Mutating a nanobody against a mycobacterial XRE family regulator

A glutamate on one helix of the target, an XRE family transcriptional regulator from Mycobacteriaceae, draws three side chains of the starting nanobody at once. The structures here are generated by a model, and every effect on binding is predicted from them, not measured.

Target: MTTTHAPTHAPADFAPIHPGEILLTEFLEPLGITQYRIAKAIGVPARRINEIVHGKRAITADTALRLSRALGLSDMFWVNMQAQYDADIARDHLAARLDAINNMVPINSGD

Starting nanobody: QVQLQESGGGLVQPGGSLRLSCAASGTISSRSLLGWYRQAPGKERELVASIFSPRVIYYAESVEGRFTISRDNVKNTLYLQMNSLKPEDTAMYYCRDRSSDSWGQGTQVTVSS

Modelled complex:
């Protein structure tokens, strides 16, 4: 019997999940693919994969395309996941500084 | 401590459609990877579809083109639209919130001729 708080007073949002953690826990581990095998298959150093899955290295576009191809995903899968992660991290760091930026362009359709 | 509850399962004929819903008892993080998994009798649970954002969506090959995952962060609800259902889609379907590592209790989908 567990209840949660109302949304207006909900617990703090979770930190963004690094794409490398998703790669490890949702793809490599369930598929039985070692970091060494995926690194060799896509032609990158094994240390790069290790740093990615431990959240120490971003998935660059080059590596993202190789991973998507090797894992049967759309080419943009890892590219977009990394971009969203970077934006979430930046949003957390910038917060009030973003609010201080005035919109220079009334381009919103208004509808 | 997000609690998830699936609904929308049922018995349907091949070629039919169902829409699954997963309601959360609290706020689902907009930063969470949400997913639908399924488990047929005698088989391991498998990922069917997952969604992080409108541009970051995964579908298992067996359902791509037939199933559509979506999320409504305002209503704290995850959806799975299932079209062109086949007998091999018969399974217990579970939703999952990766950030809280929460699972629903499941909803049964049975596709039988």
């Amino acid at each position: 019997m567990t209840t949660t708080h109302a949304p207006t007073h909900a617990p703090a949002d979770f930190a963004p999940i690094h794409p490398g953690e998703i790669l490890l826990t949702e793809f490599l581990e369930p598929l039985g693919i070692t970091q060494y095998r995926i690194a060799k298959a896509i032609g990158v150093p094994a240390r790069r994969i290790n740093e990615i899955v431990h959240g120490k290295r971003a998935i660059t576009a080059d590596t993202a395309l190789r991973l998507s191809r090797a894992l049967g995903l759309s080419d943009m899968f890892w590219v977009n996941m990394q971009a969203q992660y970077d934006a979430d991290i930046a949003r957390d760091h910038l917060a009030a500084r973003l609010d201080a930026i005035n919109n220079m362009v009334p381009i919103n359709s208004g509808d | 401590q997000v609690q998830l509850q699936e609904s929308g399962g049922g018995l349907v004929q091949p070629g039919g459609s169902l829409r699954l819903s997963c309601a959360a008892s609290g706020t689902i993080s907009s930063r969470s990877l949400l997913g639908w998994y399924r488990q047929a009798p005698g088989k391991e649970r498998e990922l069917v579809a997952s969604i992080f954002s409108p541009r970051v969506i995964y579908y298992a090959e067996s359902v791509e083109g037939r199933f559509t995952i979506s999320r409504d962060n305002v209503k704290n609800t995850l959806y799975l639209q299932m079209n062109s259902l086949k007998p091999e889609d018969t399974a217990m379907y579970y939703c999952r919130d990766r950030s809280s590592d929460s699972w629903g209790q499941g909803t049964q989908v049975t596709v039988s001729s």

Numbering is sequential along each chain, not by an antibody scheme. The glutamate is Glu26, which meets the binder's framework Tyr37 and CDR3 Arg96 and Arg98. CDR1 reaches the target loop from Asp13 to Pro16, while CDR2 lies along the helical stretch from Phe77 to Gln84.

The first mutant combines R31N in CDR1 with R98Y in CDR3 and is inferior to the start by the score. Binder Arg31 forms a salt bridge with target Asp92, and Arg98 with Glu21 and Glu26. The mutant has no reliable pose, plausibly because two positive charges vanish opposite an acidic surface.

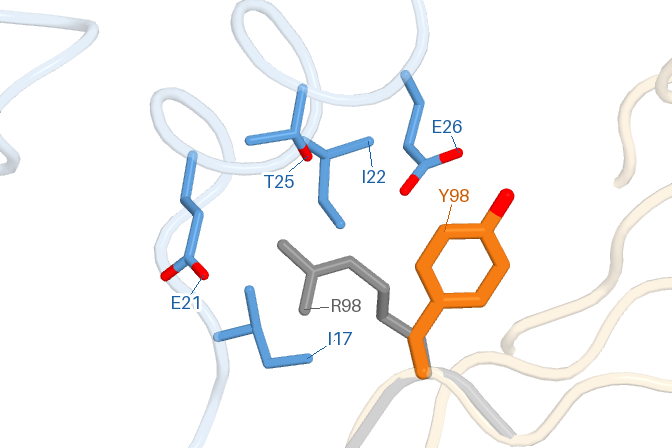
R98Y is overlaid on the earlier pose near target Glu21 and Glu26, with the old side chain gray, the new orange and target residues blue. Each close-up shows one of several predicted models, with close polar atoms joined by dashes; the text goes by what most predictions agree on, which may be fewer bonds.

R31Y with I57N in CDR2 is also expected to hurt, and again the model cannot place the binder with confidence. Ile57 only grazes target Phe77, so the likelier cause is replacing Arg31 with a tyrosine that cannot form a salt bridge.

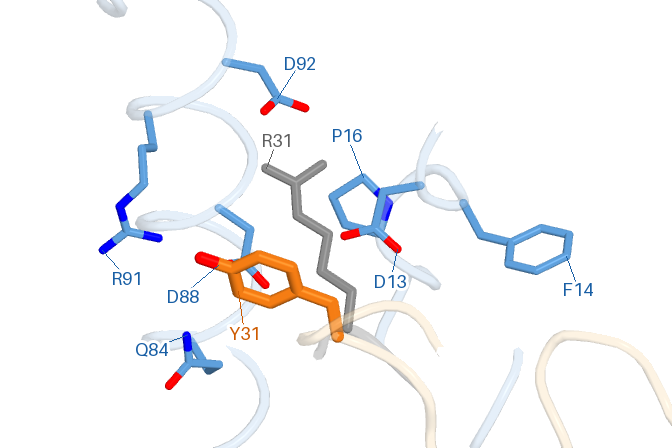
R31Y is overlaid on the earlier pose near target Pro16, Asp88 and Asp92.

L33F in CDR1 is predicted to be advantageous and becomes the running best. The leucine rests on target Ile22, whereas phenylalanine reaches both Ile22 and Met81, and binder Phe52 now meets Met81 too. The larger ring probably fills this hydrophobic patch more completely.

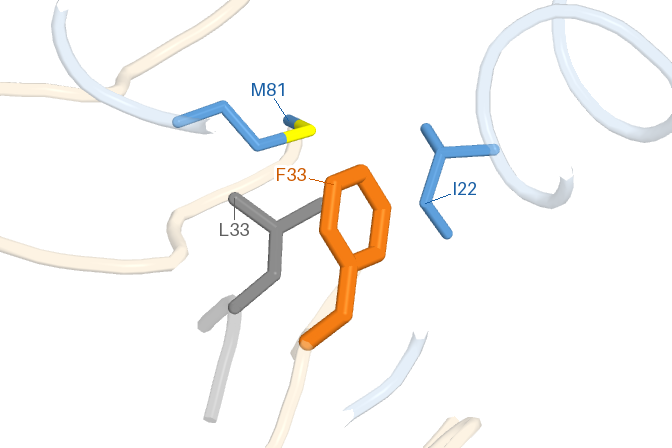
L33F is shown with target Ile22 and Met81.

I57G is predicted to be tolerated, with no real gain, and is not kept. Either residue merely brushes target Phe77. Contacts gained and lost elsewhere apparently cancel, suggesting that this side chain contributes little.

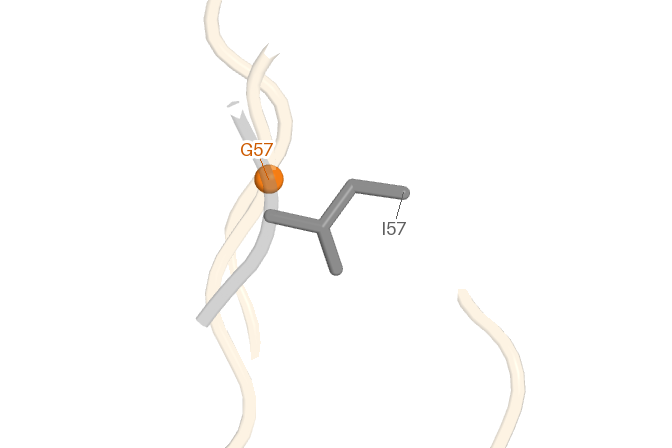
I57G is shown with no target residue close enough to draw.

Pairing F52Y and Y58L in CDR2 is predicted to be damaging. Tyr52 gains a hydrogen bond to target Asp88 but leaves Met81. Where Tyr58 covers target Phe27, Leu73 and Phe77, leucine reaches only Phe27, probably too little of this hydrophobic cluster.

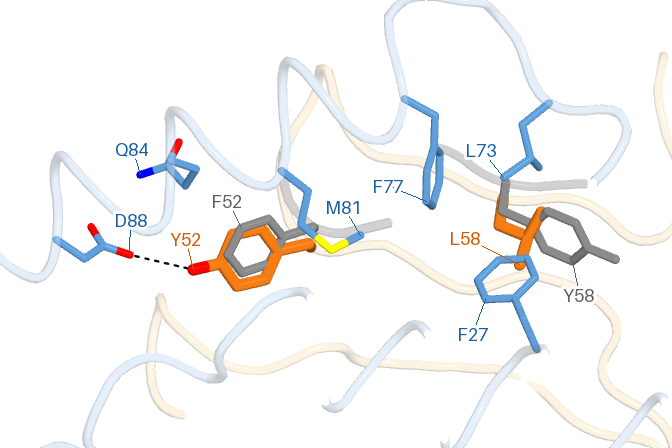
Y58L and F52Y are shown with target Phe27, Leu73, Phe77, Met81 and Asp88.

The mutant carrying F33L and R55S in CDR2 is inferior by the score. Ser55 still hydrogen bonds to target Asn80, though it loses the arginine's packing there. Binder positions 33 and 52 both lose target Met81, which undoes the earlier gain in packing.

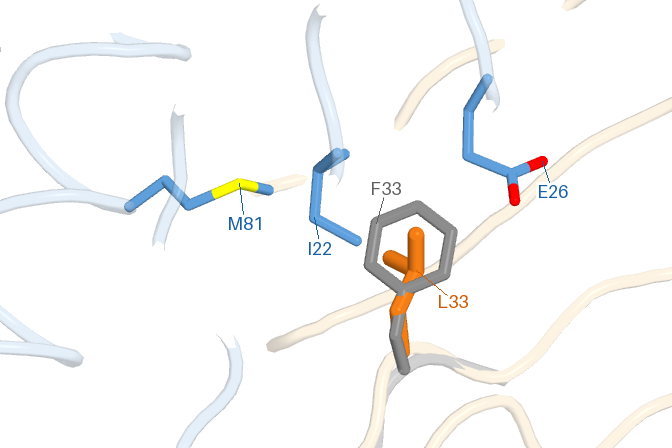
F33L is shown with target Ile22, Glu26 and Met81.

T27Y in CDR1 together with F52Y is expected to help, and both enter the running best. Thr27 has no stable contact, but Tyr27 lies against target Asp13 and hydrogen bonds to it and to the Ala12 backbone. Tyr52 keeps the phenylalanine's contacts with target Met81 and Gln84. The new hold on the loop may explain the gain, though neither mutation is tested alone.

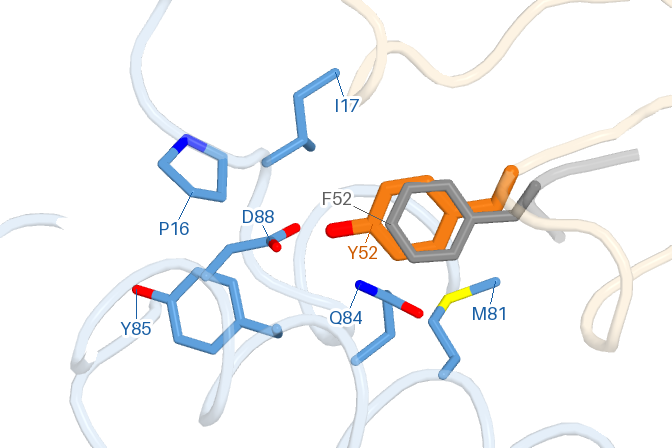
F52Y is shown with target Ile17, Met81, Gln84 and Asp88.

S30A and F33Y, both in CDR1, are superior by the score and are carried forward. Ala30 gives up a faint touch on target Asp13, and either ring at position 33 now lies on target Ile22 and Glu26. The benefit may be indirect, since binder Tyr52 gains contact with Ile22 and a hydrogen bond to the backbone of target Ile17.

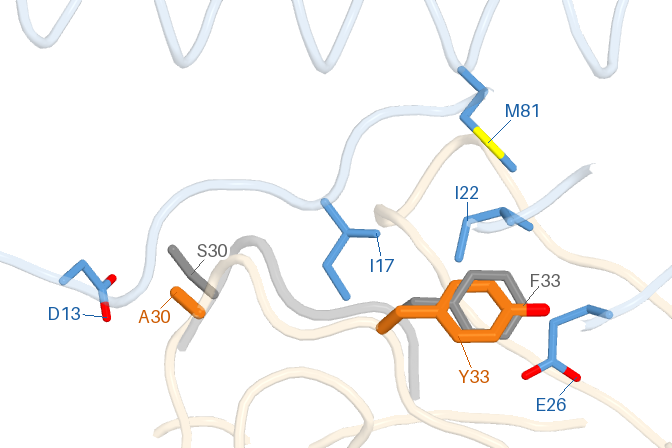
F33Y and S30A are shown with target Asp13, Ile22 and Glu26.

Y33F with S53G in CDR2 is predicted to be advantageous, giving a new running best. Phe33 keeps target Ile22 and Glu26, so the hydroxyl looks dispensable. Gly53 loses the serine's contact with target Gln84, and binder Pro54 takes it over. Glycine may let the loop settle differently, but the pair shares the credit.

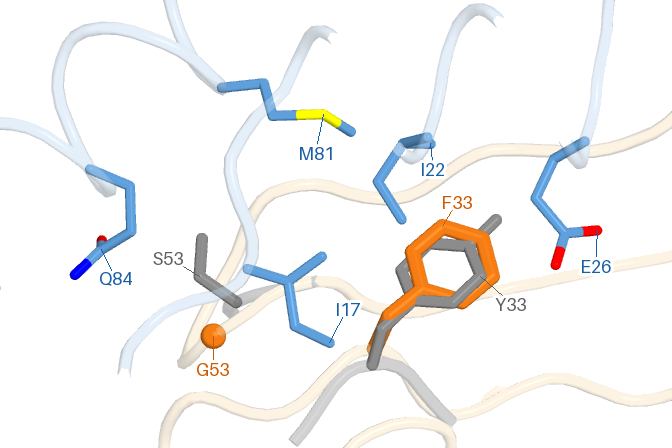
Y33F and S53G are shown with target Ile22, Glu26 and Gln84.

Combining Y58N with S99A in CDR3 is expected to hurt. Asn58 retains only Phe77 of the target's hydrophobic cluster, and Ala99 trades the serine's contact with target Phe14 for a glancing one with Ile17. The pose shifts, perhaps because the small polar asparagine cannot anchor it.

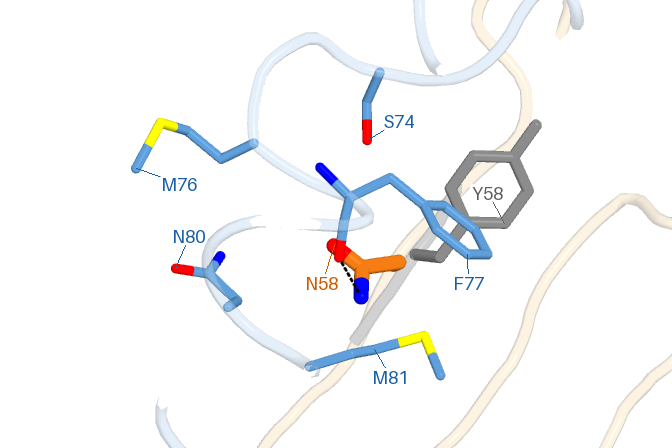
Y58N is shown near target Phe77 and Asn80, with the old binder overlaid on the new pose.

Reverting to the starting residues with Y27T and F33L is predicted to be severely damaging. Thr27 loses the tyrosine's hold on target Asp13 and Phe14, and Leu33 keeps Ile22 but not Glu26. Binder Tyr52 also lets go of target Ile17, so the two CDR1 rings may support contacts beyond their own.

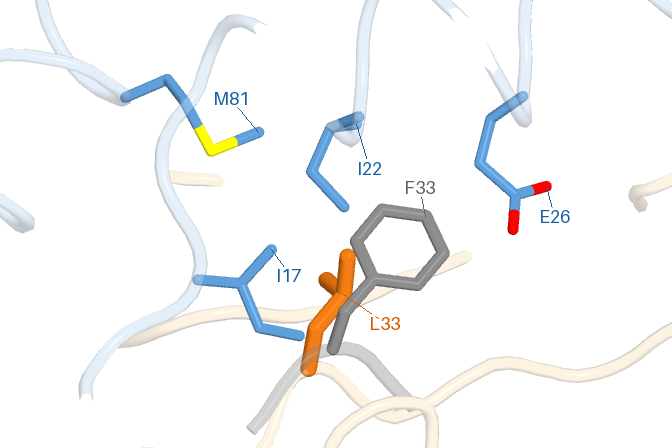
F33L is shown with target Ile17, Ile22 and Glu26.

R31N with R98V is far inferior by the score and yields no trustworthy pose. In the running best, Arg31 lies on target Asp13, Pro16 and Asp88, hydrogen bonds to the Phe14 backbone and pairs with Asp92, while Arg98 bridges Glu21 and Glu26. Both replacements are short and neutral, and presumably cannot do this work.

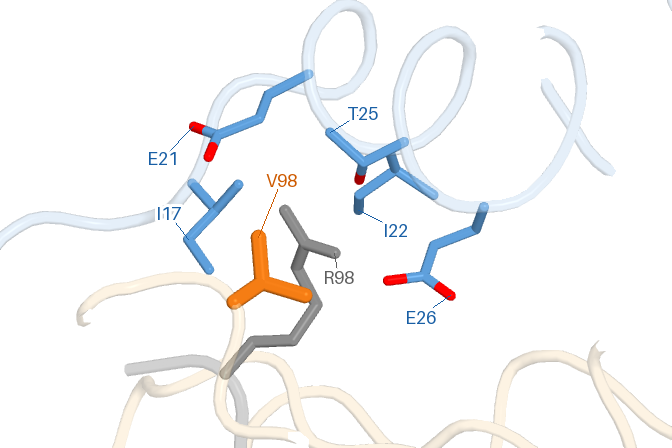
R98V is shown with target Glu21, Thr25 and Glu26.

Y58F with S99V is expected to hurt. Yet Phe58 covers the same target cluster as the tyrosine, and Val99 keeps target Phe14 while adding Ile17. The contacts do not explain this result.

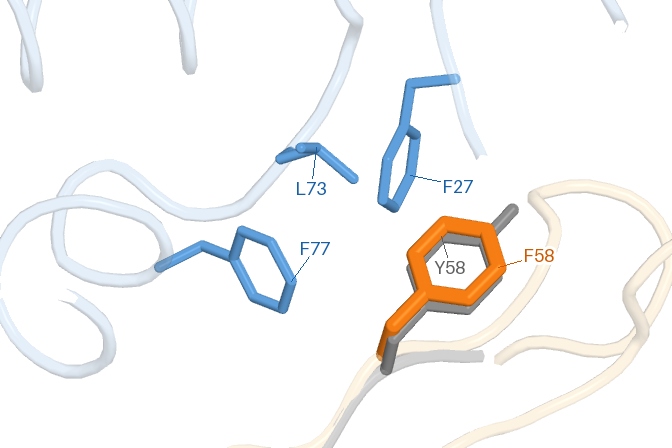
Y58F is shown with target Phe27, Leu73 and Phe77.

R98P alone is predicted to be highly damaging, and no dependable pose emerges. Proline cannot reproduce the arginine's salt bridges to target Glu21 and Glu26, its hydrogen bond to Thr25 or its reach to Ile22. It may also distort the CDR3 backbone, so charge need not be the whole explanation.

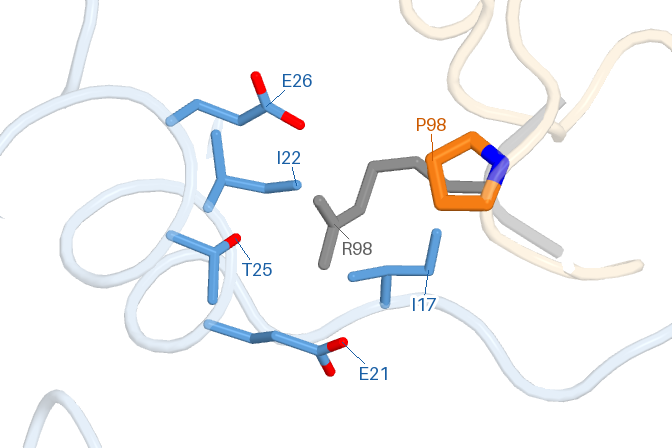
R98P is overlaid on the earlier pose near target Glu21, Thr25 and Glu26.

S32P in CDR1 with R98Y is inferior by the score. Pro32 loses only a slight touch on target Ile17. Tyr98 lies against target Glu26, but both salt bridges and the Thr25 hydrogen bond are gone, and new hydrogen bonds elsewhere apparently do not compensate. Bulk seems a poor substitute for charge here.

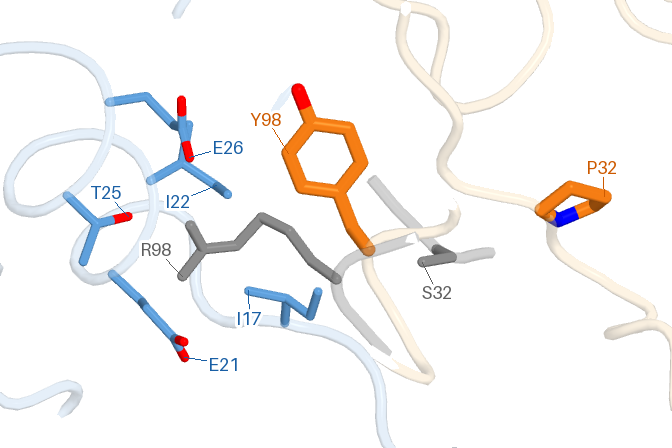
R98Y and S32P are shown with target Ile17, Glu21 and Glu26.

Y27N with Y52D is expected to hurt badly, and the binder's placement becomes uncertain. The mutant removes the ring on target Asp13 and Phe14 along with the ring on Ile17, Met81 and Gln84. An aspartate probably suits neither those hydrophobic residues nor the acidic surroundings.

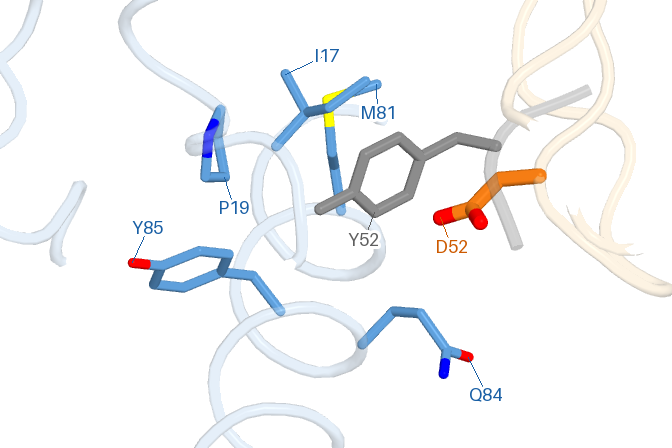
Y52D is overlaid on the earlier pose near target Ile17, Met81 and Gln84.

Y52I with P54E in CDR2 is far inferior by the score. Ile52 keeps only target Met81, losing Gln84 and both the packing and the backbone hydrogen bond at Ile17. Glu54 drops the proline's contact with Gln84. Hydrophobicity alone seems insufficient at position 52, although the glutamate may share the blame.

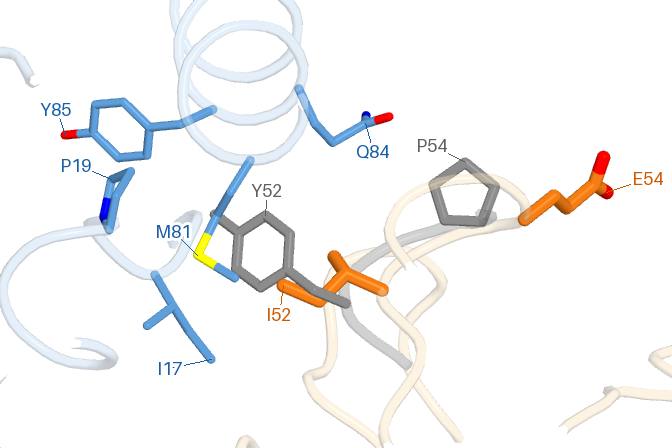
Y52I and P54E are shown with target Ile17, Met81 and Gln84.

The best design overall carries T27Y, S30A, L33F, F52Y and S53G. It is far superior to the start by the score, and its interface is predicted with confidence.

Final nanobody: QVQLQESGGGLVQPGGSLRLSCAASGYISARSFLGWYRQAPGKERELVASIYGPRVIYYAESVEGRFTISRDNVKNTLYLQMNSLKPEDTAMYYCRDRSSDSWGQGTQVTVSS

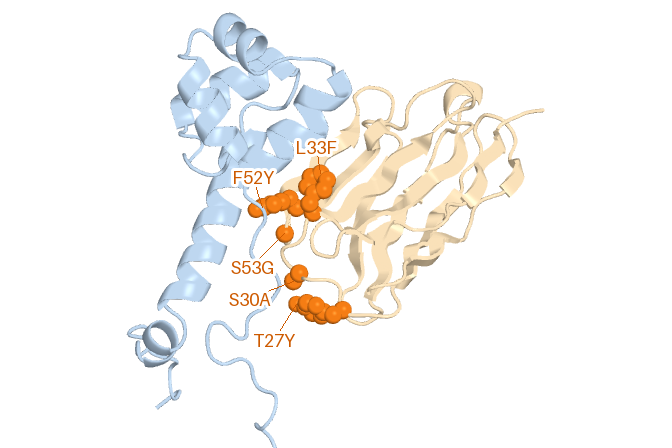
The final complex is shown with the target pale blue, the binder pale orange and side chains that differ from the start as orange spheres.

For this target, the predictions favor a binder that meets acidic patches with arginines and the surfaces between them with aromatic rings. Binder Arg98 pairs with target Glu21 and Glu26, supported at Glu26 by binder Arg96 and Tyr37, which are never varied. Binder Arg31 pairs with target Asp92, though it is only ever mutated alongside another position.

The favored rings are Tyr27 on target Asp13 and Phe14, phenylalanine or tyrosine at 33 on target Ile22, Tyr52 between target Ile17, Met81 and Gln84, and Tyr58 on target Phe27, Leu73 and Phe77. Small residues are accepted at binder positions 30, 53 and 57. The predictions argue against neutral replacements for Arg31 or Arg98, against aliphatic or small polar side chains in place of the rings, and tentatively against acidic residues at binder positions 52 and 54.